The target is molybdopterin synthase sulfur carrier subunit from Aeromicrobium.

Target sequence: MTRIRLFAAARHSVGRAEFGLEELDLNDPTTVGAIIEALSGYAPGARRVLEGCSVLVDGERRSSGGRVEGAQTVDLLPPFAGG

Starting antibody Fv, with heavy (HC) and light (LC) chains each numbered sequentially: VH: QVQLVQSGAEVKKPGSSVKVSCKASGGSIRNYLYSWVRQAPGQGLEWMGGILLLLDQTNYAQKFQGRVTITADESTSTAYMELSSLRSEDTAVYYCARKDPLSDITGLDVWGQGTTVTVSS VL: QSVLTQPPSVSEAPRQRVTISCSGSSSNFEYSEVNWYQQLPGKAPKLLIYYNDKRLSGVSDRFSGSKSGTSASLAISGLQSEDEADYYCAATNIYNEGNVFGGGTQLTVL

Folding the sequences together gives this model.
């Protein structure tokens, strides 16, 4: 089952560290962008943070149009500044 | 337990360049954010930039843009910081430090010993 | 210039409690995690507190952190002479807005 993991500000903005992809009730196959859109509705202000995130699908960076079919993990990482 | 071992102290003339290395023992460099932080004598910590190969990202502080180049060599587990057009104001201790961007530990939890760079005419 | 402001110095008597403030000027500071570092004289910085209020393994429970809105604090209780050091706050989610470290606070135990 595909696990969606949120880190740092992404976790804070949504209020939750992890989702199963099935919880988002998205079309199959789905994309990174669709996941971001679904998560953006979970809490006020989440969209601004999530839209700035880099996304890894099974450890490989993918853009908004990237597909997640067959992935084990999808990781959302906000921008880094080294602090 | 990982250690970051930096190259030795350097004395440089103004206008030259310095390249400091930071070798990670016991782990892949690709999955960690490596930051370079300097500290002039009697001054605070100053973030210069960082690299995260996992995301193909390299970011520089505005102050150093155009003079600093941060790279990493995955095959030798070594990060590098090169600062060009050196001035006396660049005299400082240069630290490398890292964090796991996927860890709950959000700060730089492993630091190198520091490399003293002295720029004098 | 740092987007994080700290007092340049603080002092307090042994066995007492001191608080070091860290104020963020960035609109993204509210969504940043704050980390705190201790730097003993002549040494590399050492992470004490991460994610606003979590102590790194091996750090005394005399150290605590908090964050609210645009401000964060490091508190040190039961002050000891070995706590004399420089302390830095840093933020994780700053969008290229300047130095990610605060200016540092020199703690003196009198």
């Amino acid at each position: 089952m595909t696990r969606i993991r949120l880190f740092a500000a992404a976790r804070h903005s949504v209020g939750r560290a992890e989702f199963g992809l099935e919880e988002l009730d998205l079309n199959d196959p789905t994309t990174v962008g669709a996941i971001i859109e679904a998560l953006s509705g979970y809490a006020p202000g989440a969209r601004r943070v999530l839209e700035g995130c880099s996304v890894l699908v099974d450890g490989e960076r993918r853009s908004s149009g990237g597909r997640v079919e067959g992935a084990q993990t999808v990781d959302l990482l906000p921008p880094f500044a080294g602090g | 337990q990982v250690q970051l071992v930096q190259s030795g102290a350097e004395v440089k003339k103004p206008g030259s360049s310095v390249k400091v290395s930071c070798k990670a023992s016991g782990g892949s460099i690709r999955n960690y954010l490596y930051s370079w932080v300097r500290q002039a004598p009697g001054q605070g910590l100053e973030w210069m930039g960082g690299i995260l190969l996992l995301l193909d990202q390299t970011n520089y502080a505005q102050k150093f843009q155009g003079r600093v180049t941060i790279t990493a060599d995955e095959s030798t587990s070594t990060a590098y910081m090169e600062l060009s057009s050196l001035r006396s104001e660049d005299t400082a201790v240069y630290y490398c430090a890292r964090k796991d961007p996927l860890s709950d530990i959000t700060g730089l939890d492993v630091w190198g010993q520091g490399t003293t760079v002295t720029v004098s005419s | 210039q740092s987007v994080l402001t700290q007092p340049p110095s603080v002092s307090e008597a042994p066995r007492q409690r001191v608080t070091i403030s860290c104020s963020g000027s960035s609109s993204n500071f509210e969504y940043s995690e704050v980390n705190w570092y201790q730097q003993l004289p002549g040494k590399a910085p050492k992470l004490l507190i991460y994610y606003n209020d979590k102590r790194l393994s091996g750090v005394s429970d005399r150290f605590s952190g908090s964050k609210s809105g645009t401000s964060a604090s490091l508190a040190i209780s039961g002050l000891q002479s070995e706590d004399e050091a420089d302390y830095y706050c840093a933020a994780t989610n700053i969008y290229n807005e300047g130095n990610v470290f605060g200016g540092g606070t020199q703690l003196t135990v009198l």

All structures and outcomes here are computational predictions, untested by experiment.

## Mutant 1: HC L55W

HC Leu55, in CDR-H2, packs against target Ser54 and Leu56 and makes a backbone hydrogen bond to target Arg61. With tryptophan here, predicted affinity falls sharply. The complex cannot be modelled with confidence, so excess bulk is only a possible explanation. The starting design remains the reference, the best so far.

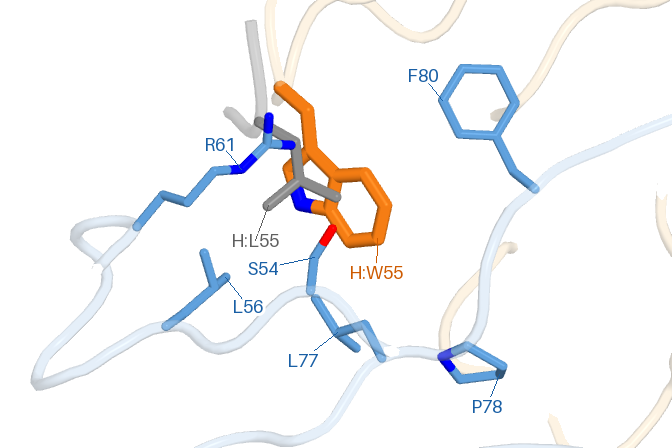
HC L55W near target Ser54, Leu56 and Arg61, with the old side chain gray, the new one orange and target residues blue. In every panel, a dashed line is a polar contact in that particular model; a bond that most other predictions lack is treated as absent in the text.

## Mutant 2: HC G50L

HC Gly50, also in CDR-H2, only grazes target Phe80. Leucine leaves predicted affinity about level. It packs on Phe80, as does LC Glu97, but the pose shifts: HC Leu33 loses Phe80, and HC Leu55 loses target Ser54 and Arg61. Gains and losses seem to cancel, and the reference stands.

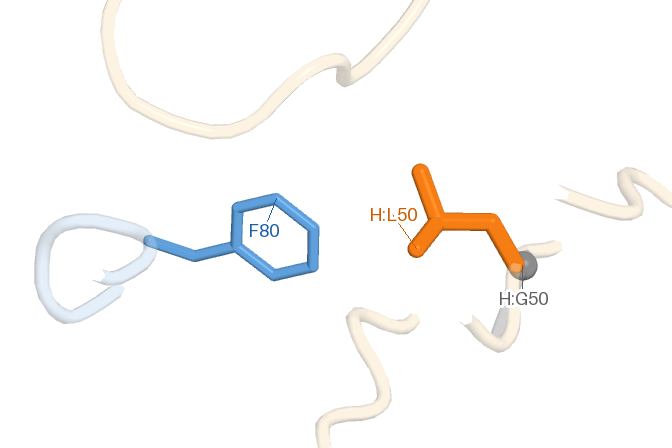
HC G50L beside target Phe80, with the old binder overlaid on the new pose.

## Mutant 3: HC I51L

Neighboring HC Ile51 also brushes target Phe80. Predicted affinity hardly moves with its isomer, leucine, which makes no consistent target contact. This position probably contributes little directly, and isoleucine stays.

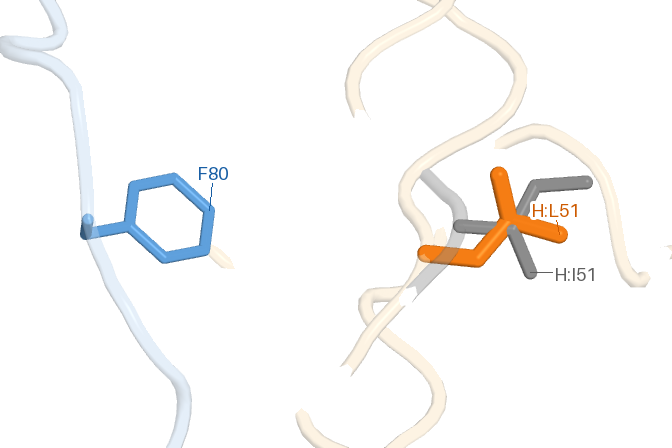
HC I51L with target Phe80.

## Mutant 4: HC G50R

Arginine now replaces HC Gly50, at the edge of target Phe80. Predicted affinity holds steady. Arginine packs on the ring and the pose shifts, adding contacts with target Ala8, Pro79 and Gly82. However, HC Leu33 and Leu52 leave Phe80, and LC Asn35 loses its hydrogen bond to target Gly83. As with leucine, added bulk appears merely to trade contacts, so glycine stays.

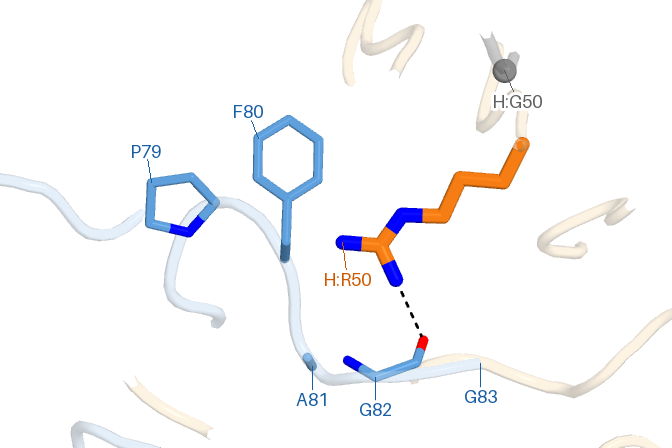
HC G50R with target Pro79 through Gly83.

## Mutant 5: HC K99M + L102F

In CDR-H3, HC Lys99 lies just within reach of target Gly83, while HC Leu102 packs on target Phe7 and Leu77. Predicted affinity rises, making this mutant the reference.

HC Met99 has no stable target contact, but HC Phe102 keeps both partners and adds target Leu56. Farther along the loop, HC Ser103 forms a backbone-to-backbone hydrogen bond with target Ala8, while HC Asp104 and Thr106 pack on target His12 and Ala9, respectively. A broad ring plausibly suits the hydrophobic strand surface, though removing lysine's charge may also help; the two effects cannot be separated.

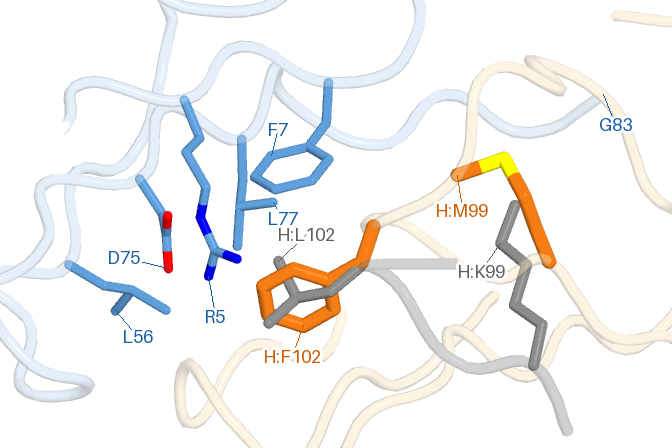
HC K99M + L102F with target Phe7, Leu56, Leu77 and Gly83.

## Mutant 6: HC D104L + LC Y31F

HC Asp104 packs on target Arg11 and His12, with a salt bridge to the first and a backbone hydrogen bond to the second. LC Tyr31, in CDR-L1, rests on target Arg48. Together, the replacements leave predicted affinity essentially unchanged and are dropped. Of these contacts, only the salt bridge disappears. The charge pair and tyrosine hydroxyl may be dispensable, unless opposing effects cancel.

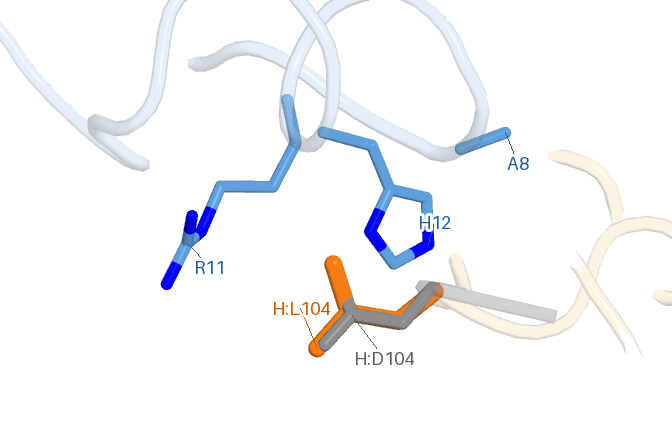
HC D104L with target Arg11 and His12.

## Mutant 7: LC K54N

LC Lys54, in CDR-L2, lies against target His12. Asparagine makes little difference to predicted affinity. The shorter side chain scarcely reaches His12, and HC Thr106 loses target Ala9, suggesting that both contacts are minor. Lysine is retained.

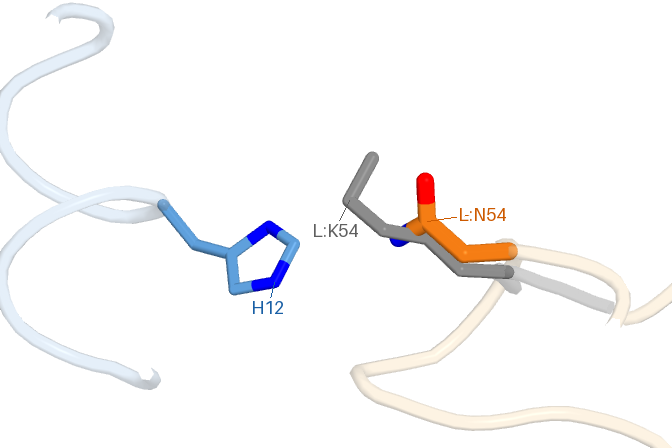
LC K54N beside target His12.

## Mutant 8: HC L55N

In the current reference, HC Leu55 packs on target Ser54 and Arg61, with its backbone bonded to Arg61. Predicted affinity falls with asparagine, so leucine stays. Asparagine only skims target Ser54 and Leu56, and the backbone bond is gone, although HC Asp104 gains a hydrogen bond to target His12. A small polar amide probably cannot reproduce leucine's snug nonpolar fit.

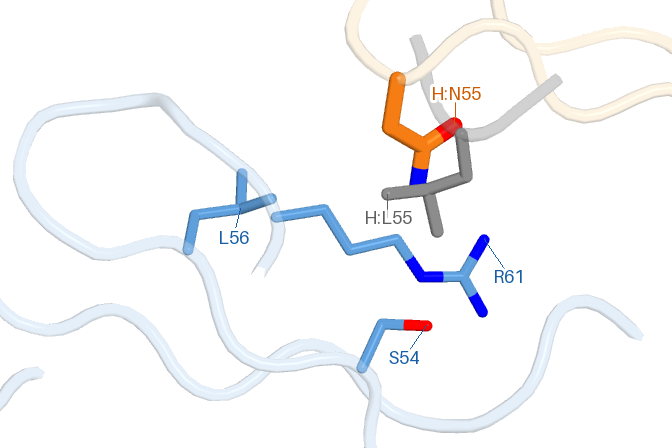
HC L55N with target Ser54, Leu56 and Arg61.

## Mutant 9: HC L52P

HC Leu52 packs on target Phe80 from CDR-H2. Proline brings a fall in predicted affinity and is discarded. It makes no lasting target contact, and new packing of HC Trp47 on Phe80 apparently fails to compensate. Proline's constrained backbone may also disturb the loop.

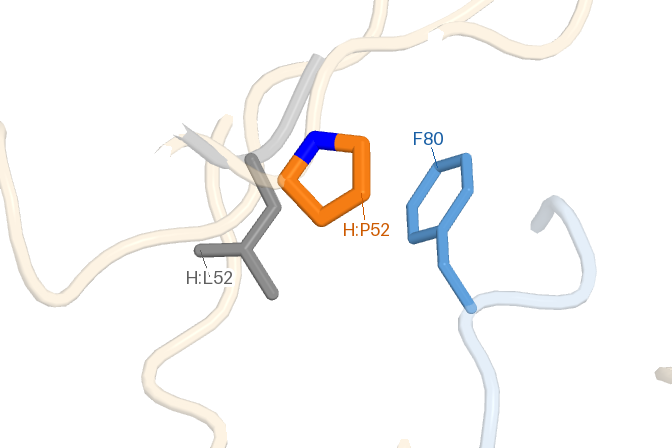
HC L52P near target Phe80.

## Mutant 10: HC P101V

HC Pro101, in CDR-H3, lightly touches target Phe7, Ala8 and Leu77. With valine, predicted affinity rises, and the mutant becomes the reference. HC Val101 packs on target Phe80, HC Phe102 exchanges target Leu56 for Asp75, and HC Thr106 leaves target Ala9. A branched hydrophobic side chain on a freer backbone may let the loop settle more comfortably.

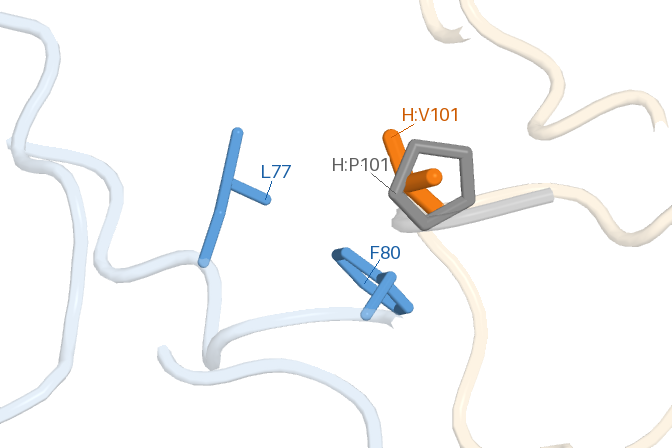
HC P101V with target Leu77 and Phe80.

## Mutant 11: HC S35G

HC Ser35, in CDR-H1, has marginal contact with target Gly82. Predicted affinity stays much the same with glycine, which does not reliably reach the target. LC Tyr37 gains packing on target Gly83 while LC Val100 loses Gly82, seemingly an even exchange. Serine remains.

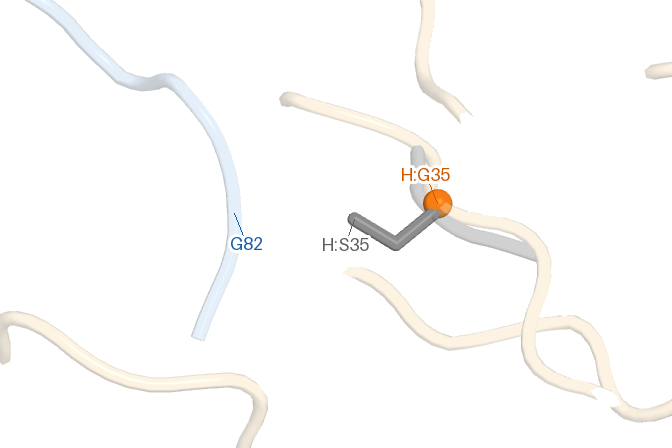
HC S35G near target Gly82.

## Mutant 12: HC D104P + T106M

HC Asp104 holds target Arg11 and His12 through packing, its salt bridge and its backbone bond; HC Thr106 packs on target Ala8. For this pair, predicted affinity falls, leaving the reference in place.

HC Met106 reaches both Ala8 and His12, and HC Leu52 regains target Phe80. But HC Pro104 only grazes Arg11, and the bond from HC Ser103 to Ala8 is lost. Leucine at 104 kept the backbone bonding in Mutant 6, so distortion by proline is a plausible cause, though methionine may share responsibility.

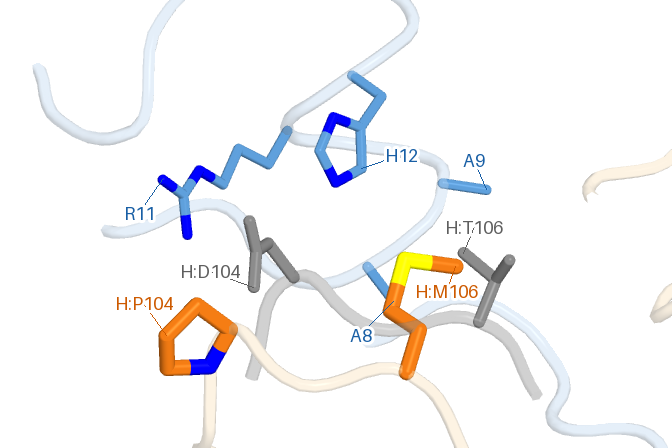
HC D104P + T106M with target Ala8, Arg11 and His12.

## Mutant 13: LC T92I

LC Thr92, in CDR-L3, brushes target Ala81. Isoleucine gives a rise in predicted affinity and joins the reference. It too only brushes Ala81, so the contacts do not explain the gain.

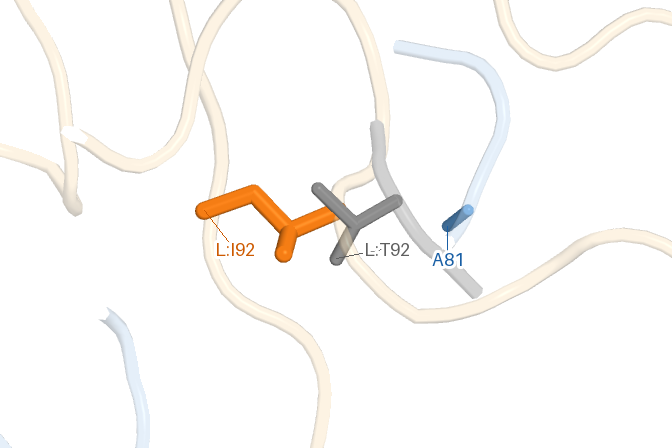
LC T92I beside target Ala81.

## Mutant 14: LC A91T

Next door, LC Ala91 makes faint contact with target Gly83. Predicted affinity falls with threonine, so alanine stays. The faint contact persists, but CDR-H3 loosens: HC Val101 loses target Leu77 (its partner in the current reference), HC Phe102 loses target Asp75, and HC Ser103 loses its bond to target Ala8. The branched side chain may act indirectly, by disturbing packing within the antibody.

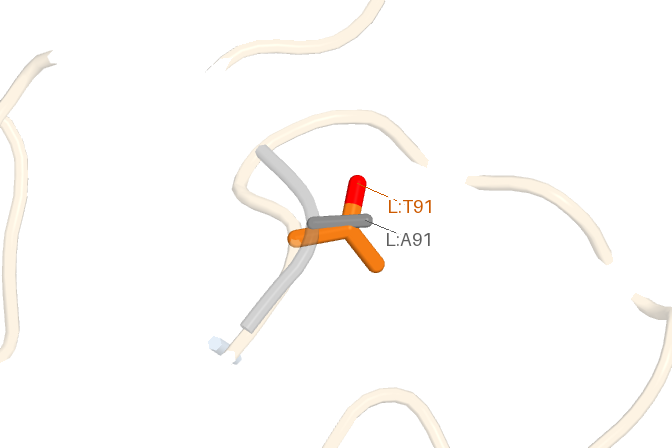
LC A91T, with no target residue close enough to be drawn.

## Mutant 15: LC Y51K

LC Tyr51, in CDR-L2, packs on target Ala9 and His12. With lysine, predicted affinity falls steeply, and the reference is unchanged. Lysine lies against the positively charged target Arg11, the pose shifts, and the same three CDR-H3 contacts are lost as in Mutant 14. New contacts, including a salt bridge from LC Glu33 to Arg11, do not compensate. Repulsion and lost aromatic packing probably both contribute.

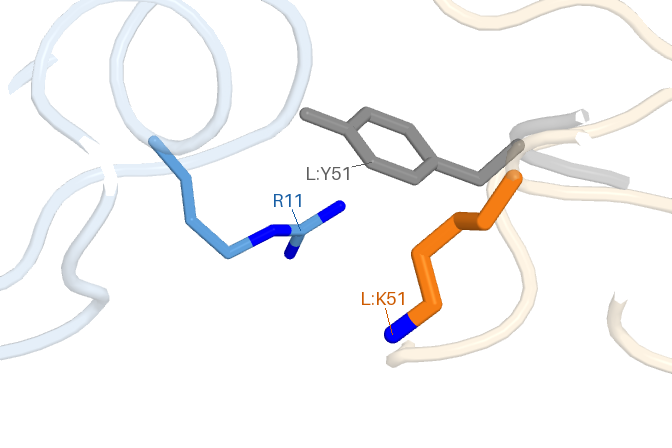
LC Y51K near target Arg11, with the old binder overlaid on the new pose.

## Mutant 16: HC L55Y

HC Leu55 now packs on target Ser54 and Leu77, keeping its backbone bond to target Arg61. Tyrosine causes a large fall in predicted affinity and is not kept. It preserves the packing but hydrogen-bonds to the Leu77 backbone instead of Arg61, while LC Tyr31 gains a backbone bond to target Arg48. These contacts hardly explain so large a loss. Taken with tryptophan and asparagine, the result suggests a site suited to a medium-sized aliphatic side chain.

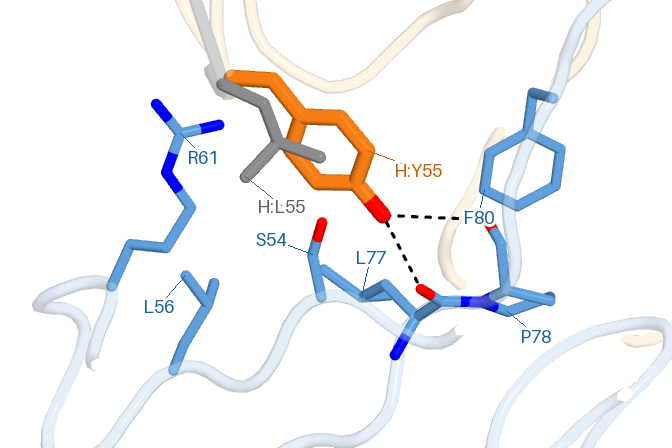
HC L55Y with target Ser54, Arg61 and Leu77.

## What the predictions favor

The best design is Mutant 13, carrying HC K99M + P101V + L102F and LC T92I. Its predicted affinity is far above that of the start, and its interface is confidently modelled.

Final sequence: VH: QVQLVQSGAEVKKPGSSVKVSCKASGGSIRNYLYSWVRQAPGQGLEWMGGILLLLDQTNYAQKFQGRVTITADESTSTAYMELSSLRSEDTAVYYCARMDVFSDITGLDVWGQGTTVTVSS VL: QSVLTQPPSVSEAPRQRVTISCSGSSSNFEYSEVNWYQQLPGKAPKLLIYYNDKRLSGVSDRFSGSKSGTSASLAISGLQSEDEADYYCAAINIYNEGNVFGGGTQLTVL

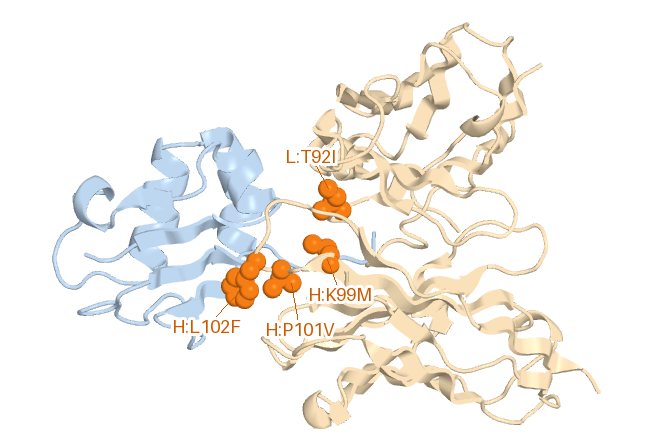
The final complex, with the target pale blue, the binder pale orange and replaced side chains as orange spheres.

On the target's strands, the predictions favor hydrophobic coverage of Phe7, Leu56 and Leu77, supplied by aromatic HC Phe102 and aliphatic HC Leu54, Leu55 and Val101. At the target's first helix, they favor an aromatic ring, LC Tyr51, against Ala9 and His12, along with backbone bonds from HC Ser103 to Ala8 and HC Asp104 to His12. A salt bridge to target Arg11 appears optional.

At the target's tail, HC Leu33 covers Phe80, HC Trp47 covers Gly82, and polar LC Asn35 and Tyr37 bond to the Gly83 backbone, although none of these four was varied. Nearby, the predictions prefer small alanine at LC 91 and hydrophobic isoleucine at LC 92.

Extra bulk at HC 50 brings no predicted benefit. The changes to avoid are aromatic or small polar residues at HC 55, positive charge at LC 51 beside target Arg11, and proline at HC 52 and probably HC 104.